# Mutating a helical minibinder against a YpoC-like protein

Target, the YpoC-like domain-containing protein of *Halalkalibacter oceani*: MKIPASFRRPPFFQKETELTPAQAQSFPETLLKTPFYYDLTQEERPWLHKRETVPLLFALWRQIEPQLAACYSERKPQAAKQRMIAMSALYMNCLWWSHGRPVTSLHQLEETSEALLYKPVNIGERLHYVLSDLPRFHAFLQLKALFDEQQKIFAKMLMLEKRDENKRMSNL

Starting minibinder, 67 residues: RDDDDDDDEEREEDLELLIEYLQELKEDLREFKKRGGRDEREPPEFQRLFKRAMRQLDEMIEEFEDD

A model of the two together, with the target as the first chain:
Amino acid sequence: MKIPASFRRPPFFQKETELTPAQAQSFPETLLKTPFYYDLTQEERPWLHKRETVPLLFALWRQIEPQLAACYSERKPQAAKQRMIAMSALYMNCLWWSHGRPVTSLHQLEETSEALLYKPVNIGERLHYVLSDLPRFHAFLQLKALFDEQQKIFAKMLMLEKRDENKRMSNL
Amino acid sequence: RDDDDDDDEEREEDLELLIEYLQELKEDLREFKKRGGRDEREPPEFQRLFKRAMRQLDEMIEEFEDD
Repeated sequence: MKIPASFRRPPFFQKETELTPAQAQSFPETLLKTPFYYDLTQEERPWLHKRETVPLLFALWRQIEPQLAACYSERKPQAAKQRMIAMSALYMNCLWWSHGRPVTSLHQLEETSEALLYKPVNIGERLHYVLSDLPRFHAFLQLKALFDEQQKIFAKMLMLEKRDENKRMSNL
Repeated sequence: RDDDDDDDEEREEDLELLIEYLQELKEDLREFKKRGGRDEREPPEFQRLFKRAMRQLDEMIEEFEDD
């Protein structure tokens, strides 16, 4: 399939014109190889099962974070670039899938991310900061903070949704 | 302010709900794994990811219980 213009924003899809099929790849392998694969293809629609899928995204970040940290401790920030691209897309999947929605466009990220109900403070500026120079150490630190904050926001969001469900059932 | 007892009860209820929710999320993940595991071909990458997700939820529960 052709990659739509709405997803052509540096650092994503700079040279690619078509999306590679994810044949025989696991969920984590697909996420690491192809940013926004599920959002683009609409396969499985994992945002409809956020209770199960979003915790797996946070776990994948925890698998990759030490590899990124090692790149910076070895003073090899360019070696982190590809994994930072993948993890930045993964963070946006955590953010949007938490709301039961796919990522639909990478344009106007400051505005669209700020419109989400459950998000880190200043999310728009912070996403812009991460994406403007992905290999640098401070972009990694910011991305790490976003993942840590989003994981707690996600848990609180689902607890609040459960509480609202219990109140409706009590009124029956 | 002298309403500390009411705030403590509401905070304890929220923490209990959060812990209960995190336990339910672990169960949801187990059910999700069972549906995907009807074939014997669960990839090793997915198995490691699942175990890590369960461990992260346990760590969150422990953090809230220590609060």

The site was mostly helical. Binder helix 1 ran from target Arg51, Glu52 and Leu56, across a nonpolar patch at Ala155, Leu158 and Met159, to the basic pair Lys162 and Arg163. Binder helix 2 lay along target Pro28, Glu29 and the stretch from Leu56 to Gln63, reaching Gln151.

All structures and binding effects described here were computed by a predictive model rather than measured. Each trial made one mutation in the parent, the best binder design up to that point, and was compared with it.

## Helix 1 leucines and the middle of helix 2

Trial 1, L29H, replaced a leucine that rested against target Glu52 and Leu56. The variant was predicted to bind more weakly. It could not be placed reliably on the target, so its contacts were unknown; polar histidine may have been a poor partner for Leu56.

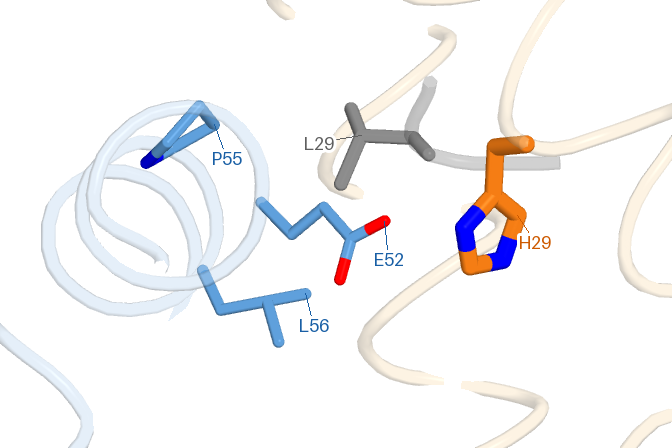
L29H beside target Glu52, Pro55 and Leu56, with the old side chain gray, the new one orange and target residues blue. Here and below, any dashes link polar atoms that lie close in one sampled model; a bond that most other predictions lack is treated as absent in the text.

In trial 2, L18S changed the leucine lying on target Ala155 and Met159. Weaker binding was predicted, again without a dependable model of the complex. Small, polar serine probably left this nonpolar patch poorly covered.

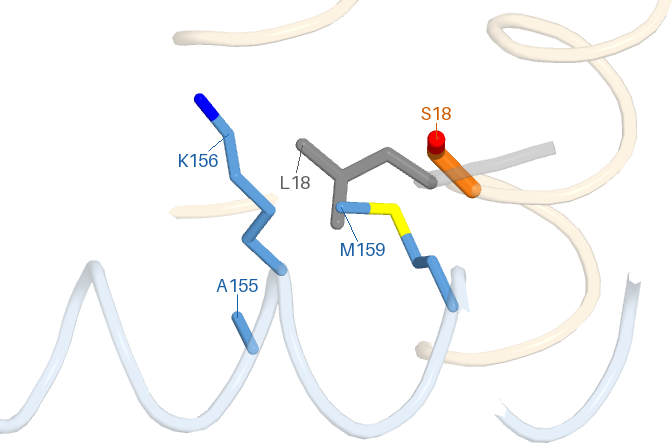
L18S with target Ala155, Lys156 and Met159.

Trial 3, R52T, shortened a helix 2 residue that contacted target Ala59, Arg62 and Gln63. This design was predicted to bind far more tightly and became the parent. Thr52 kept those neighbors and added a hydrogen bond to Gln63. Elsewhere, the backbone of binder Arg48 gained a hydrogen bond to Gln63, and binder Glu59 formed a salt bridge with Arg62. Removing a long, positive side chain beside Arg62 plausibly let the helix settle into these pairings.

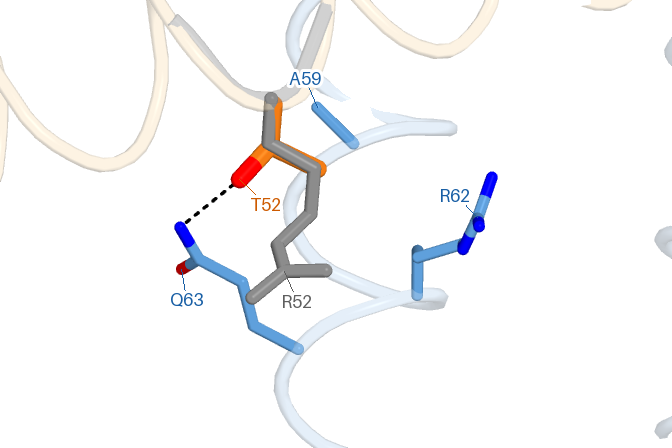
R52T with target Ala59, Arg62 and Gln63.

Trial 4, L29F, put an aromatic ring in place of the leucine on target Glu52 and Leu56. The prediction was for weaker binding. Phe29 also reached target Pro55, binder Tyr21 gained a hydrogen bond to target Arg51, and binder Asp28 no longer sat near the like charge of Glu52. These apparent gains did not explain the result, although the setback with histidine also suggested that leucine's shape suited this spot better than a ring.

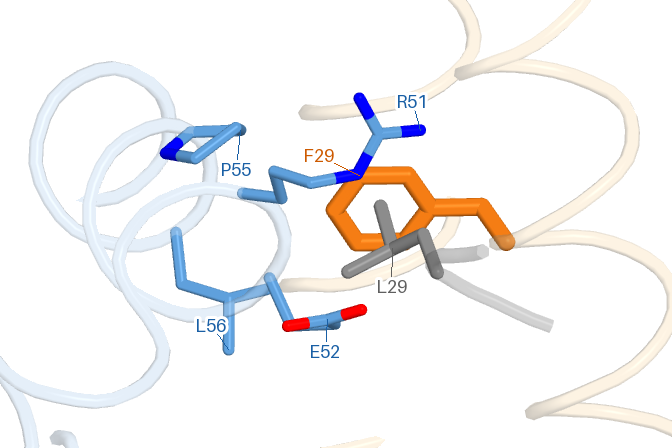
L29F with target Arg51, Glu52, Pro55 and Leu56.

## The early turns of helix 2

Trial 5, E45Y, replaced a glutamate that lay against the similarly charged target Glu29. The mutant was predicted to bind more weakly. Tyr45 touched target Glu29, Leu32, Leu60 and Gln63, hydrogen bonding to the last, while binder Phe32 reached target Leu56. The contacts offered no clear cause, but accommodating the ring may have carried a cost.

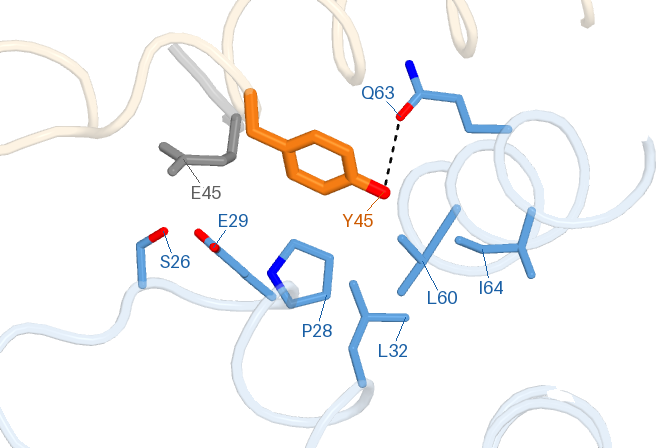
E45Y with nearby target residues, including Glu29, Leu32, Leu60 and Gln63.

R48E, in trial 6, reversed the charge of a residue whose backbone hydrogen bonded to target Gln63. Predicted binding was essentially unchanged, and the parent was retained. Glu48 made the same bond, as might be expected of an interaction that did not use the side chain.

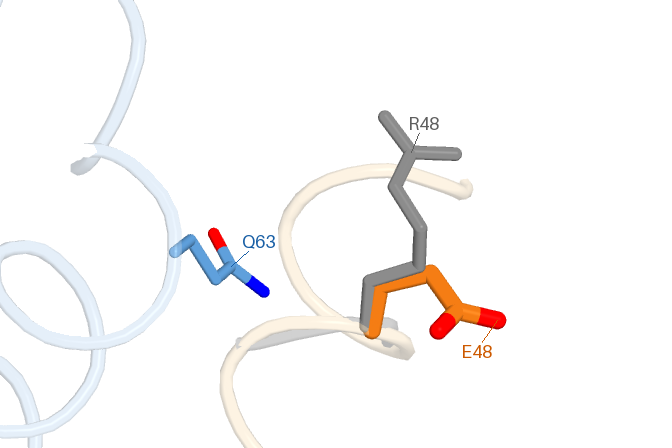
R48E with target Gln63.

Trial 7, A53V, enlarged an alanine that only grazed target Pro55, Leu56 and Ala59. Binding was predicted to weaken. Val53 made fuller contact with all three, but there may have been little room for more than a methyl group. Valine is also less favorable than alanine in a helix.

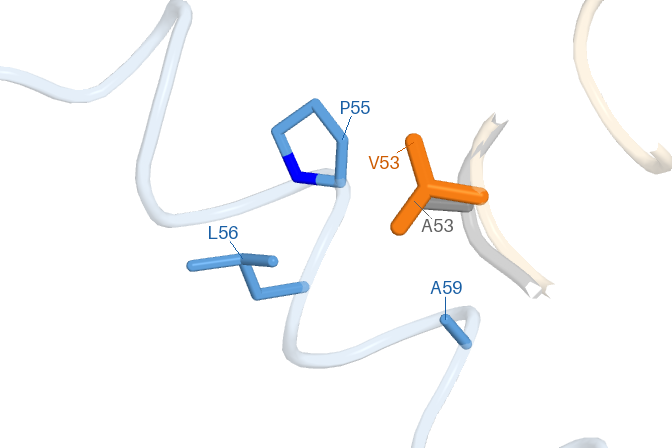
A53V with target Pro55, Leu56 and Ala59.

In trial 8, E45A trimmed the glutamate next to target Glu29. The variant was predicted to bind about as tightly as the parent and was not kept. Ala45 still touched Glu29, now without the pairing of like charges, so that repulsion seemed to cost little.

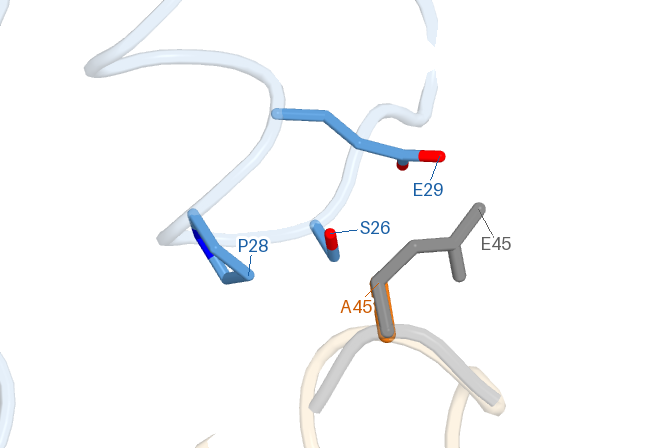
E45A with target Ser26, Pro28 and Glu29.

Trial 9, A53S, added a hydroxyl to the alanine at the edge of target Pro55, Leu56 and Ala59. It was predicted to bind more weakly. Ser53 brushed the same residues just as lightly, leaving the loss unexplained by contacts. A partly buried hydroxyl, or the lower helix preference that serine shares with valine, could have been responsible.

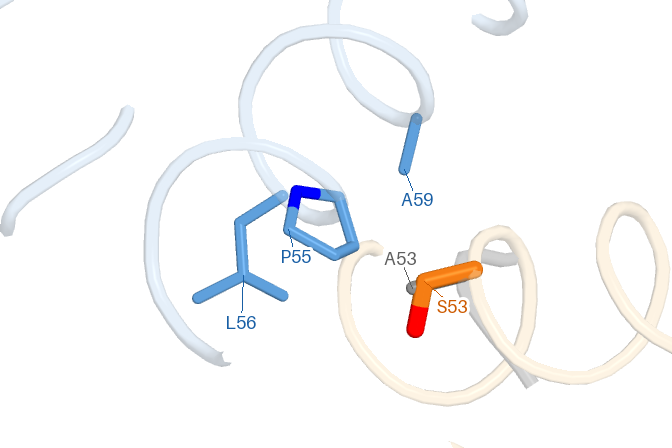
A53S with target Pro55, Leu56 and Ala59.

## The nonpolar faces of both helices

Trial 10, Y21I, exchanged the helix 1 tyrosine lying on target Leu158 and Met159. Much tighter binding was predicted, and this design, which also carried R52T, became the parent. Ile21 kept both contacts and added target Lys162. Along the helix, binder Leu17 reached Lys162, binder Leu25 reached Leu158, and binder Glu24 formed a salt bridge with target Arg51. The smaller aliphatic side chain probably allowed the whole helix to sit more snugly.

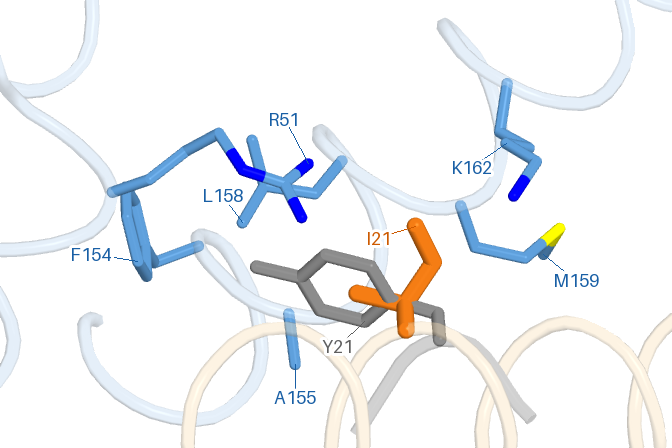
Y21I with nearby target residues, including Arg51, Leu158, Met159 and Lys162.

In trial 11, L49P altered a helix 2 leucine nestled among target Pro28, Leu56, Ala59 and Leu60. The mutant was predicted to bind more weakly. Pro49 touched only target Pro28 and Glu29, and Pro43 in the binder's loop lost contact with target Ser26. Proline lacked leucine's reach and, having no backbone amide hydrogen, may also have disturbed the helix.

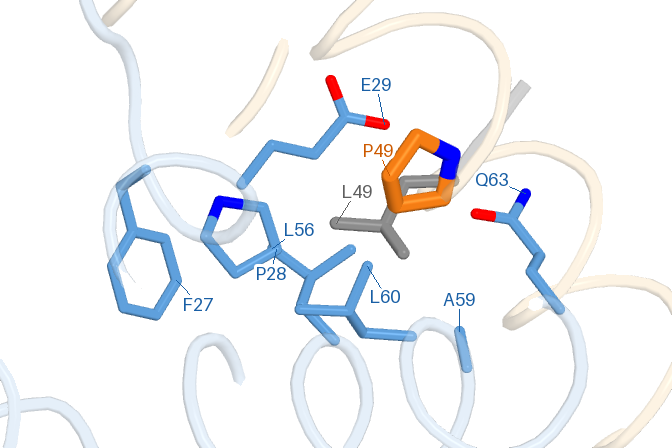
L49P with nearby target residues, including Pro28, Glu29, Leu56, Ala59 and Leu60.

## Around the target's lysines and arginines

Trial 12, E63R, reversed the charge of a helix 2 glutamate that formed a salt bridge with target Lys152. Predicted binding hardly moved, and the parent stayed. Arg63 had no lasting contact with the target, suggesting that the bridge had contributed little.

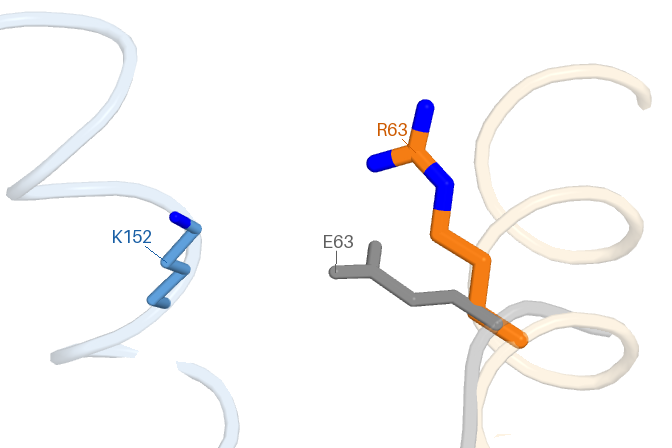
E63R with target Lys152.

L17E, in trial 13, replaced a helix 1 leucine touching target Met159, Lys162 and Arg163. The design was predicted to bind about equally well and was set aside. Glu17 remained against Met159 and formed a salt bridge with Arg163, which may have offset the lost packing.

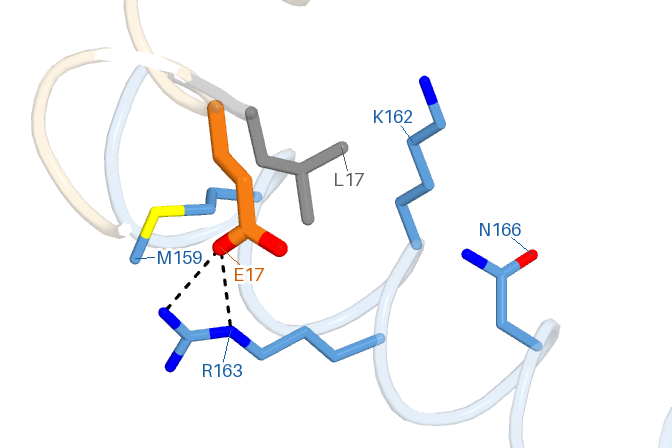
L17E with target Met159, Lys162, Arg163 and Asn166.

Trial 14 applied E45A to the parent that now carried Y21I, again removing the carboxylate beside target Glu29. No appreciable change in binding was predicted, so glutamate stayed. Ala45 kept the Glu29 contact, and the charge once more appeared unimportant.

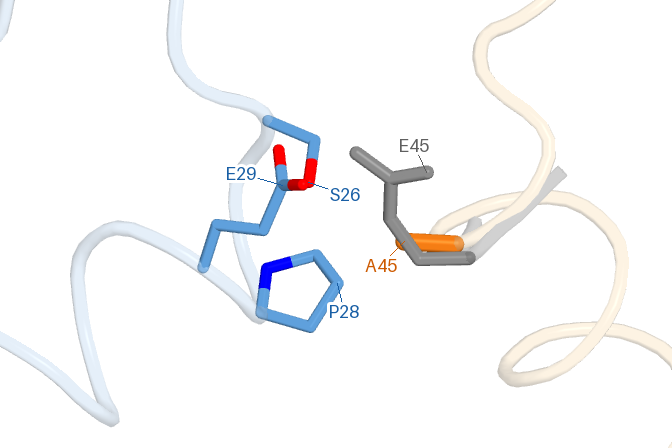
E45A beside target Ser26, Pro28 and Glu29.

In trial 15, D28S changed a helix 1 aspartate that formed a salt bridge with target Arg51 while lying against negatively charged target Glu52. Predicted binding was similar, and the mutation was not adopted. Ser28 retained only the packing against Glu52, so losing an attraction and a repulsion together may have balanced out.

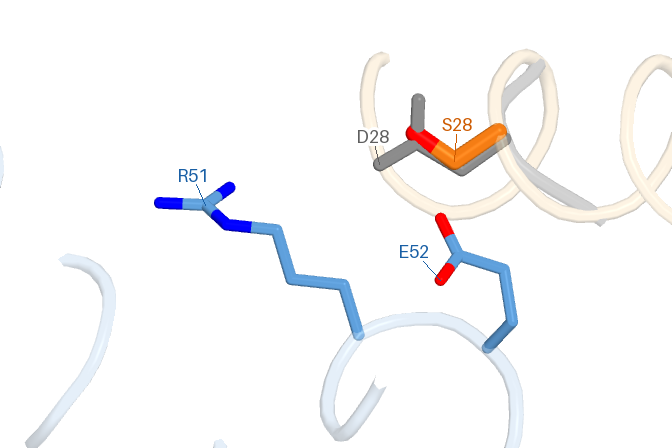
D28S with target Arg51 and Glu52.

Trial 16, F64R, replaced a phenylalanine near the end of helix 2 that made no consistent target contact. The variant was predicted to bind much like the parent, which was kept. Arg64 merely skimmed target Lys152 and was probably too peripheral to matter.

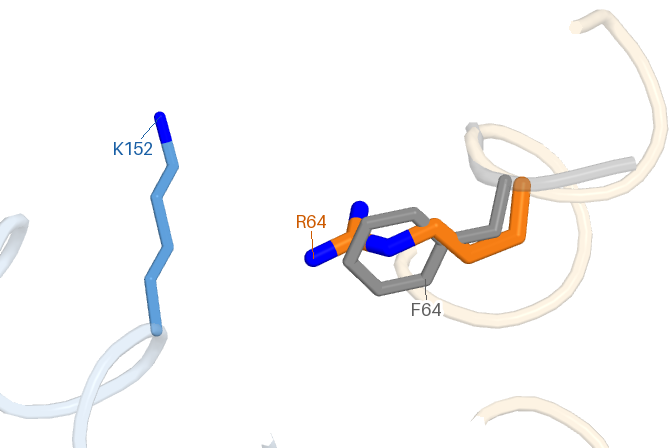
F64R with target Lys152.

Trial 17, L25W, enlarged a helix 1 leucine in contact with target Arg51 and Leu158. It was predicted to bind far more weakly. Trp25 kept both neighbors, added target Pro55, Phe154 and Ala155, and hydrogen bonded to the Arg51 backbone. However, binder Glu24 lost its salt bridge to Arg51, and binder Asp28 its packing against target Glu52. The bulky indole may have made its own contacts by pushing the surrounding helix out of position.

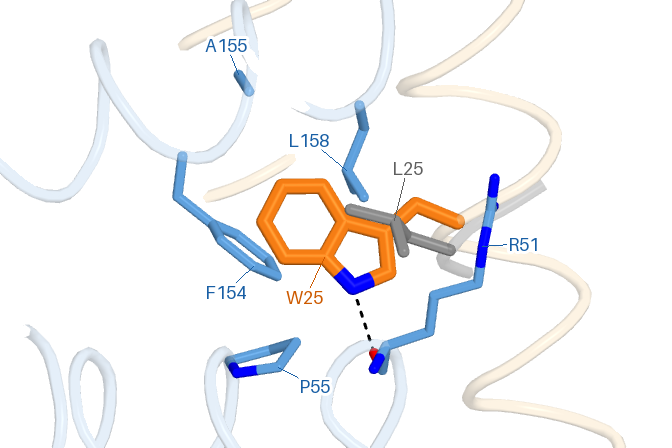
L25W with target Arg51, Pro55, Phe154, Ala155 and Leu158.

In trial 18, D14T replaced a helix 1 aspartate that touched target Met159 and formed a salt bridge with target Arg163. Binding was predicted to stay about level, and the parent was retained. Thr14 still touched Met159 and hydrogen bonded to Arg163, so a neutral polar group seemed sufficient.

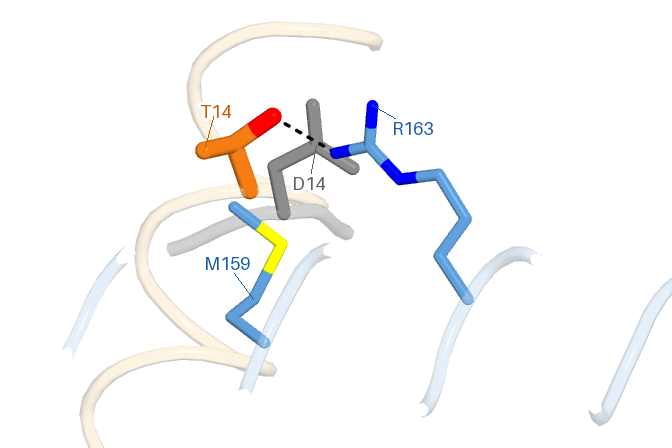
D14T with target Met159 and Arg163.

## The whole interface

The best design came from trial 10. It carried R52T and Y21I and was predicted to bind far more tightly than the starting minibinder, with a confidently modelled interface.

Final sequence: RDDDDDDDEEREEDLELLIEILQELKEDLREFKKRGGRDEREPPEFQRLFKTAMRQLDEMIEEFEDD

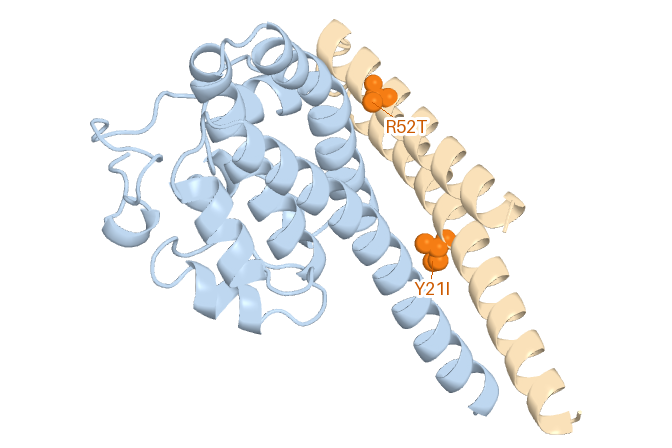
The final complex, with the target pale blue, the binder pale orange and the Y21I and R52T side chains as orange spheres.

On binder helix 1, the predictions favored medium-sized aliphatic side chains: Leu18, Ile21 and Leu25 over target Ala155, Leu158 and Met159, and Leu29 against target Leu56. On helix 2, they favored Leu49 for nonpolar packing, a small Ala53, and a compact, uncharged Thr52 that could hydrogen bond to target Gln63, with binder Glu59 paired to target Arg62. Binder positions 14, 17, 28, 48, 63 and 64 each tolerated the change of charge tried there, and position 45 accepted alanine.

The predictions argued against aromatic rings at binder positions 21, 25, 29 and 45, serine at 18, proline at 49, arginine at 52, and valine or serine at 53. Larger side chains often touched more of the target while predicted binding weakened. Both predicted gains came from smaller side chains that kept their own contacts while other residues on the same helix made new ones.